The starting design was a 67-residue minibinder directed at a deaminase from Paenibacillaceae.

Target sequence: MEFGWVTTRAVDPIKDKVLLESAAKYKGKLLNKVLNSVKGNFCYSSVELDVKLPKDEYYAHSQVTKHSGNPNIKDISEYPENPVFNATDAPNSRGRETLRDDDTEYKILNNIAKDLGDKPDVKGKITLFTEKDTCGSCNYLISKFKEKYPNIEVEVVHNRGVEITPIK

Starting binder sequence: QNFMSKRSRRVLRRLKRIAREYKRKYPMNEKSIDRLIDYFRRILEKKGFSDKEIVNMALDVLGVLEQ

In silico complex, binder last:
Amino acid sequence: MEFGWVTTRAVDPIKDKVLLESAAKYKGKLLNKVLNSVKGNFCYSSVELDVKLPKDEYYAHSQVTKHSGNPNIKDISEYPENPVFNATDAPNSRGRETLRDDDTEYKILNNIAKDLGDKPDVKGKITLFTEKDTCGSCNYLISKFKEKYPNIEVEVVHNRGVEITPIK
Amino acid sequence: QNFMSKRSRRVLRRLKRIAREYKRKYPMNEKSIDRLIDYFRRILEKKGFSDKEIVNMALDVLGVLEQ
């Protein structure tokens, strides 16, 4: 069920061609000797706002806390040291309650808010593409984001749990 | 960092020291980097670190080896 100013939908390969190509390009930045064999969620976000940010595309991987000096991913959204939005507890894949402070959406939305700062009147749209279906903690996080930035539309597009193929 | 345990930081510092010493003594090519990363990942697995800890520690070591 859609929630006011937040919509969640499955990806459409035709209508979302540009989104998928951009997500695949950014996922390609994660190709390295460590991450090639790692399972997890990949998330990409495009940001179209009426103000200029340092960047308008964001990405994260659930297993990556920091870029750790790797030049190809120095722009990845990292674990927030001083989060704008706090993580909440939610069941993990095994049903165990855990603090969701490593979710890709948590890292991305905190990164956007850090870059945006205290500008509650900003307008525009954030599209969050995620390989795996979103969890309940993501909906709460997005509601907190909308409280701070009520004029930003947030759309979540999921890939039905299927990993996309990165572009080298 | 940040939320890394004291143990994790201590082990990582040791692994990075070993990596820098190895890099100084031997030419680093793709195969030798692969072997060293795999070796460090096996050590971390035996020490009982979580998958996420191992991934991020291995990324940190990779950063040393490649730059």

Structures and binding outcomes were all computed, and none was measured experimentally.

The binder sat against target loops, mainly through helices 2 and 3. Binder I37, A58, L59 and L62 gathered around target V34, while binder E30 and D34 formed salt bridges with target K33. Binder N56 hydrogen-bonded to target Q63 and T65, and binder K52 paired with target D102. Each variant was compared with the baseline, the best design up to that point. All substitutions were in the binder.

R41K, in helix 2, left predicted binding essentially unchanged. Arginine had hydrogen-bonded to target S37 and the backbone of target V34. Lysine gave up S37 but bonded to the backbone of target K33 and V34, suggesting that either long, basic side chain could serve this loop.

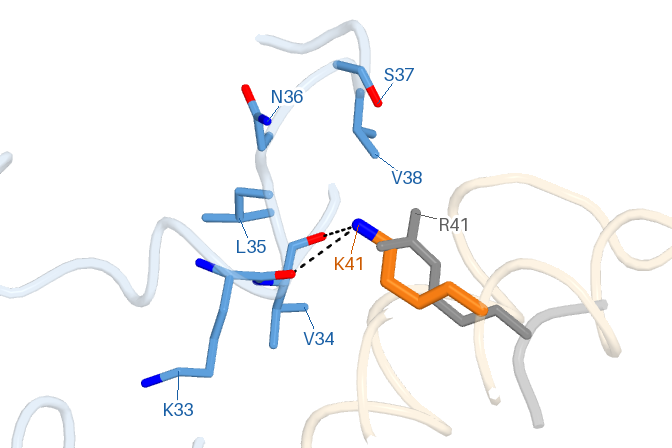
R41K beside target K33, V34 and S37, with the old side chain in gray, the new one in orange and target residues in blue. Only one of the repeated predictions is pictured each time, with dashes for its possible hydrogen bonds; some don't hold up in repeat predictions, and the text doesn't count them.

L59F, in helix 3, likely made the binder far looser. Leucine had nestled against target V34, L35 and V64. Phenylalanine kept V64 but shifted toward target N70 and I73, and the backbone hydrogen bond moved from target N70 to G69. The rigid ring probably did not fit the hydrophobic recess that leucine filled.

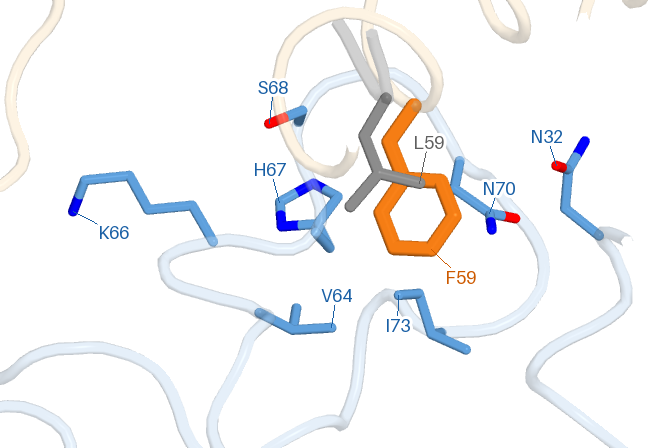
L59F with target V64, N70 and I73.

Introducing Q1L in the N-terminal loop gave looser predicted binding. Glutamine had lain against target K66 and hydrogen-bonded to it, whereas leucine only grazed target Y79 and E81. The loss of a polar side chain may have released the terminus, although contacts made by binder E30, R41 and L62 were also lost.

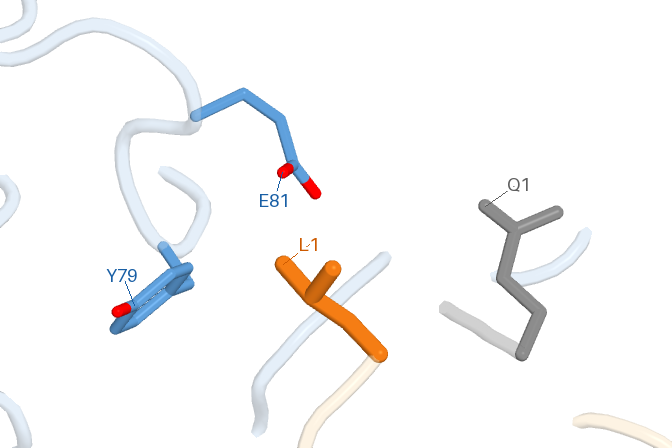
Q1L near target Y79 and E81, with the old binder superposed on the new pose.

Following D51E, in helix 3, the target was predicted to be bound better, and this variant became the baseline. Aspartate had only brushed target Q63, and glutamate brushed both Q63 and target K39. The extra methylene may have brought the carboxylate nearer these polar partners, but such faint contacts did not establish a cause.

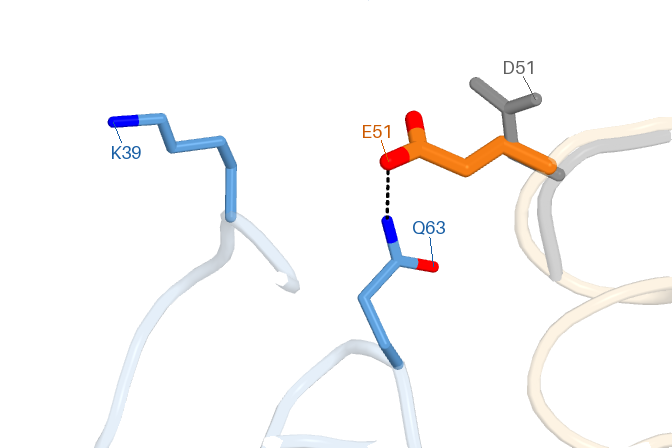
D51E with target K39 and Q63.

When D60E was modeled, the stability of the complex was about the same. Both acids rested against target S68 from helix 3, and the added length found no new partner.

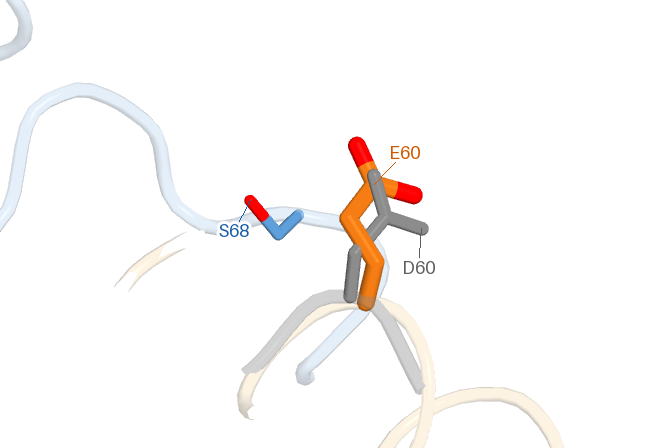
D60E with target S68.

N2K brought no appreciable change in predicted binding. Asparagine, in the N-terminal loop, had no persistent target contact. Lysine lay against target Y79 and formed salt bridges with target D101 and D102. The cost of desolvating these charges and ordering a flexible terminus may have offset their attraction.

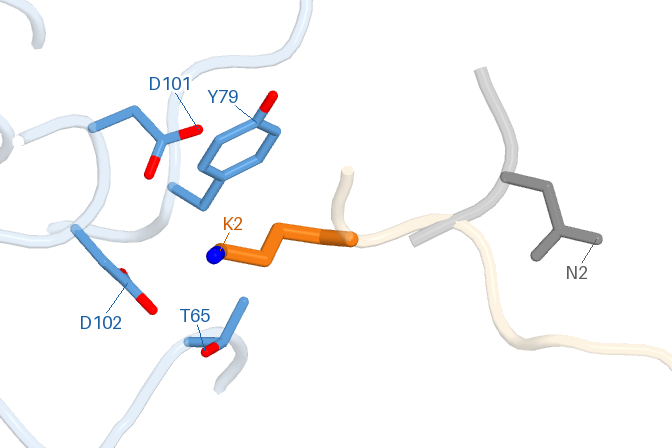
N2K with target Y79, D101 and D102, with the old binder superposed on the new pose.

L62Y, in helix 3, was expected to yield a looser binder. Tyrosine retained leucine's contacts with target N32 and V34 and added target K33. Despite that wider reach, the bulkier, more polar ring apparently suited this surface less well.

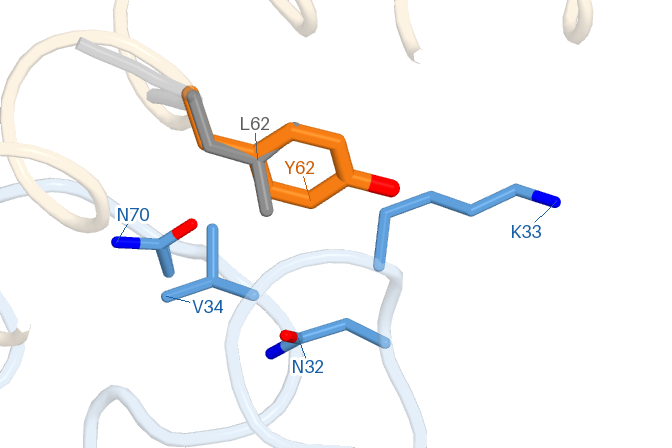
L62Y with target N32, K33 and V34.

With Q67N at the C-terminus, modeled binding held steady. Glutamine had skimmed target G69, and the shorter asparagine hydrogen-bonded to its backbone. A bond at so mobile a position was probably worth little.

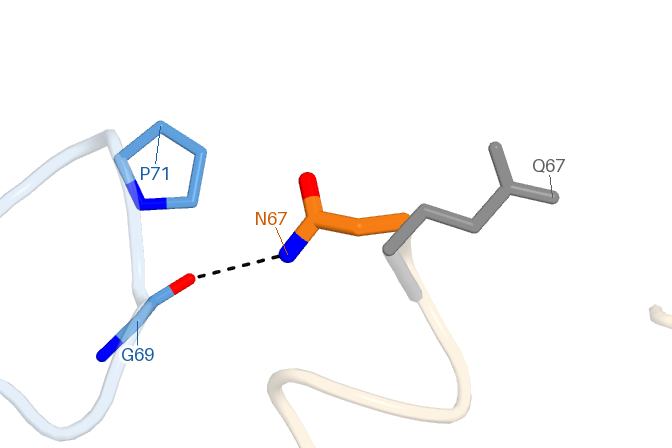
Q67N with target G69 and P71.

After Q67S, the target was predicted to be bound about as well as by the baseline. Serine lost even the light touch on target G69. Neither gaining nor losing contact here had mattered, so this terminus appeared to contribute little.

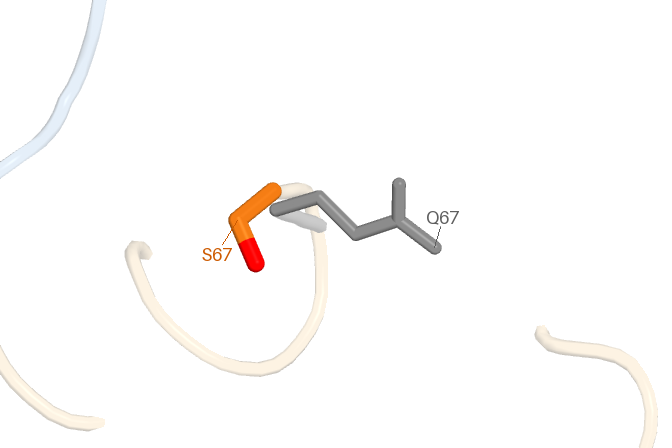
Q67S, with no target residue close enough to be drawn.

Modeling I33F, in helix 2, strongly destabilized the complex. Isoleucine had lain at the edge of target K33. Phenylalanine made no lasting target contact, and binder E30 lost both its packing and its salt bridge with K33. The larger ring may have disturbed the seating of helix 2.

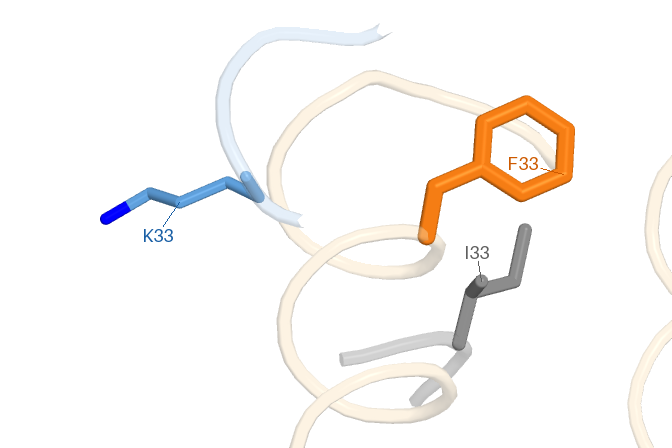
I33F with target K33.

D34Q, in helix 2, improved predicted binding and joined D51E in the baseline. In the preceding baseline, aspartate had simply rested against target K33. Glutamine kept that contact and added a hydrogen bond to the K33 backbone, plausibly because its amide could donate a bond where a carboxylate could not. Elsewhere, binder I37 gained contact with target V34, binder K52 packed against target D102, and binder E66 paired with target K33.

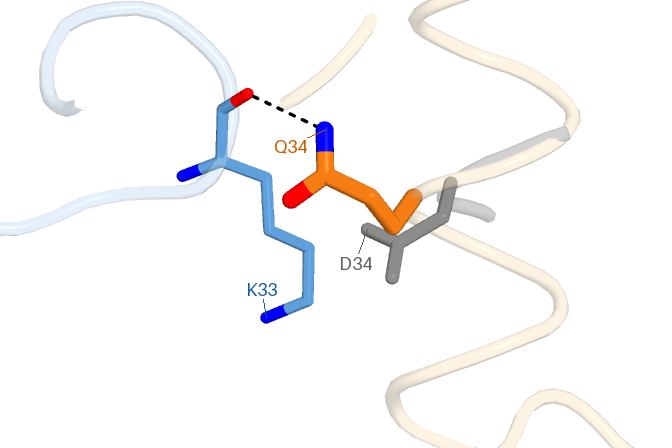
D34Q with target K33.

V64F, in helix 3, likely loosened binding. Neither side chain made sustained contact with the target, so local contacts did not explain the result. The effect may have been indirect, since the polar links from binder E30, R41 and E51 to target K33, S37 and Q63, respectively, were lost.

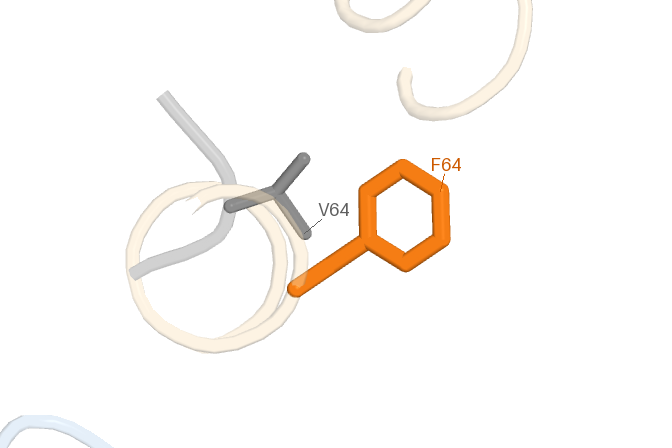
V64F, with no target residue near enough to be shown.

Introducing L62Y again, now alongside D34Q/D51E, produced far looser predicted binding. Leucine and tyrosine both contacted target N32, K33 and V34, but binder E51 lost its hydrogen bond to target Q63 and binder E66 its salt bridge to target K33. Both backgrounds thus favored leucine, possibly because the ring displaced helix 3.

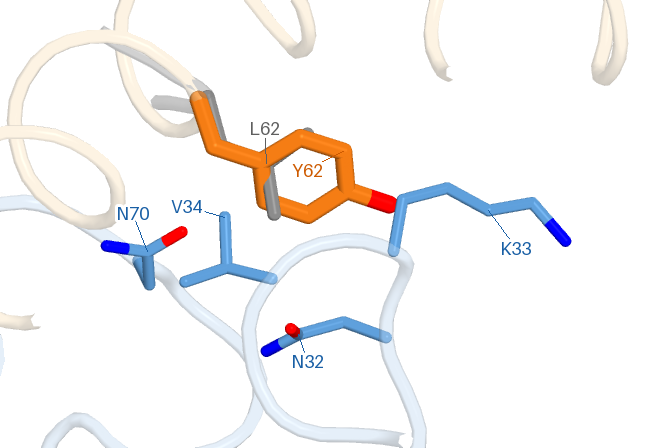
L62Y in the D34Q/D51E background, with target N32, K33 and V34.

Following Q34N, the target was predicted to be bound worse. Asparagine still touched target K33 but lacked the backbone hydrogen bond, and the polar links made by binder E30, R41 and E51 again dropped out. Since both aspartate and asparagine fared worse than glutamine, an amide alone seemed insufficient without the longer reach.

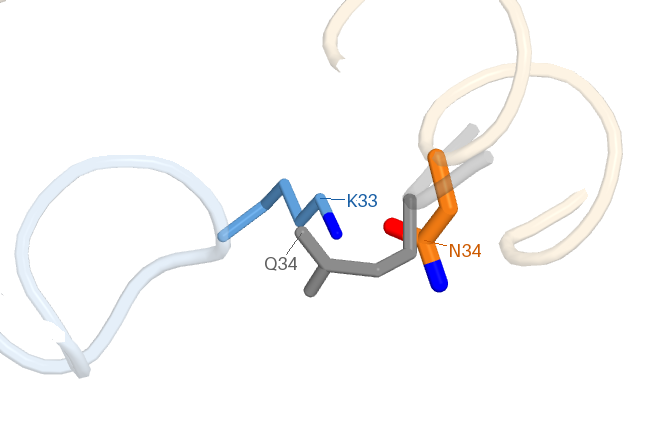
Q34N with target K33.

When K52A was modeled, the complex was greatly destabilized. Lysine had extended from helix 3 to lie against target D102 and form a salt bridge, whereas alanine only glanced target Q63. This charge pair, presented from a helix, appeared to be an important anchor.

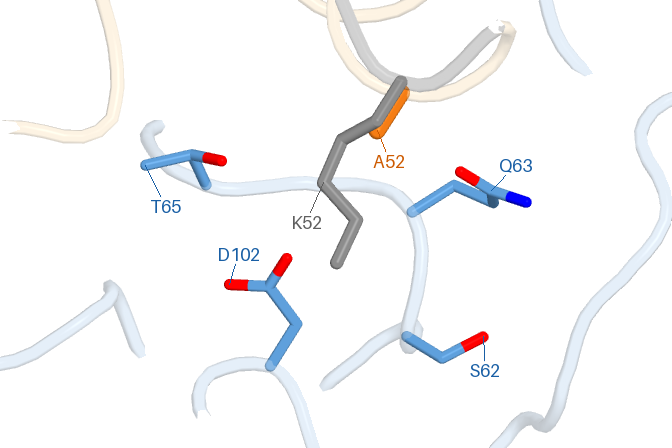
K52A with target Q63, T65 and D102.

N2P/K25R/A58L improved predicted binding, and all three substitutions were kept. Proline at position 2 gave up a contact that asparagine made with target Y79 in this baseline. Position 25, in helix 1, stayed clear of the target with either side chain. At position 58, in helix 3, leucine met target V34 as alanine had, but offered more hydrophobic surface. Fuller packing was a plausible explanation, although no variant separated the three contributions.

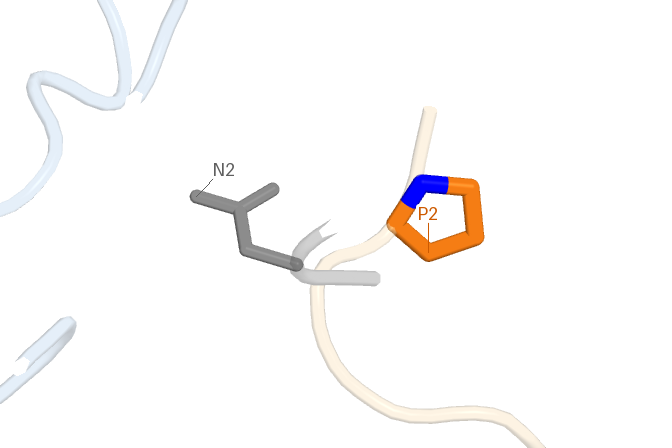
N2P, with the old binder superposed on the new pose and no target residue close enough to be drawn.

The best design overall carried N2P/K25R/D34Q/D51E/A58L. It was predicted to bind far better than the starting design, with a confidently modeled interface.

Final binder sequence: QPFMSKRSRRVLRRLKRIAREYKRRYPMNEKSIQRLIDYFRRILEKKGFSEKEIVNMLLDVLGVLEQ

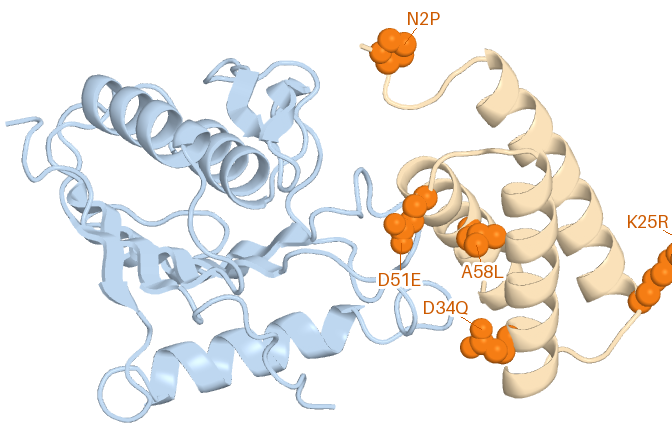
The final complex, with the target in pale blue, the binder in pale orange and side chains that differ from the start as orange spheres.

For this target, the predictions favored an aliphatic cluster around target V34, formed by binder I37, L58, L59 and L62, with binder V55 nearby on target V38 and Q63. Around it they favored polar side chains with sufficient reach: glutamine at binder position 34 for the target K33 backbone, glutamate at 51 for target Q63, lysine at 52 for target D102, and arginine or lysine at 41 for the target V34 backbone. Binder E30 and E66 paired with target K33 and binder N56 bonded to target Q63 and T65, though these positions were never varied. Binder position 60 accepted either acid, and extra polar contacts from positions 2 and 67 brought no predicted benefit. The predictions disfavored the aromatic substitutions tried at binder positions 33, 59, 62 and 64, leucine at position 1, a shorter side chain at 34, and removal of the lysine at 52.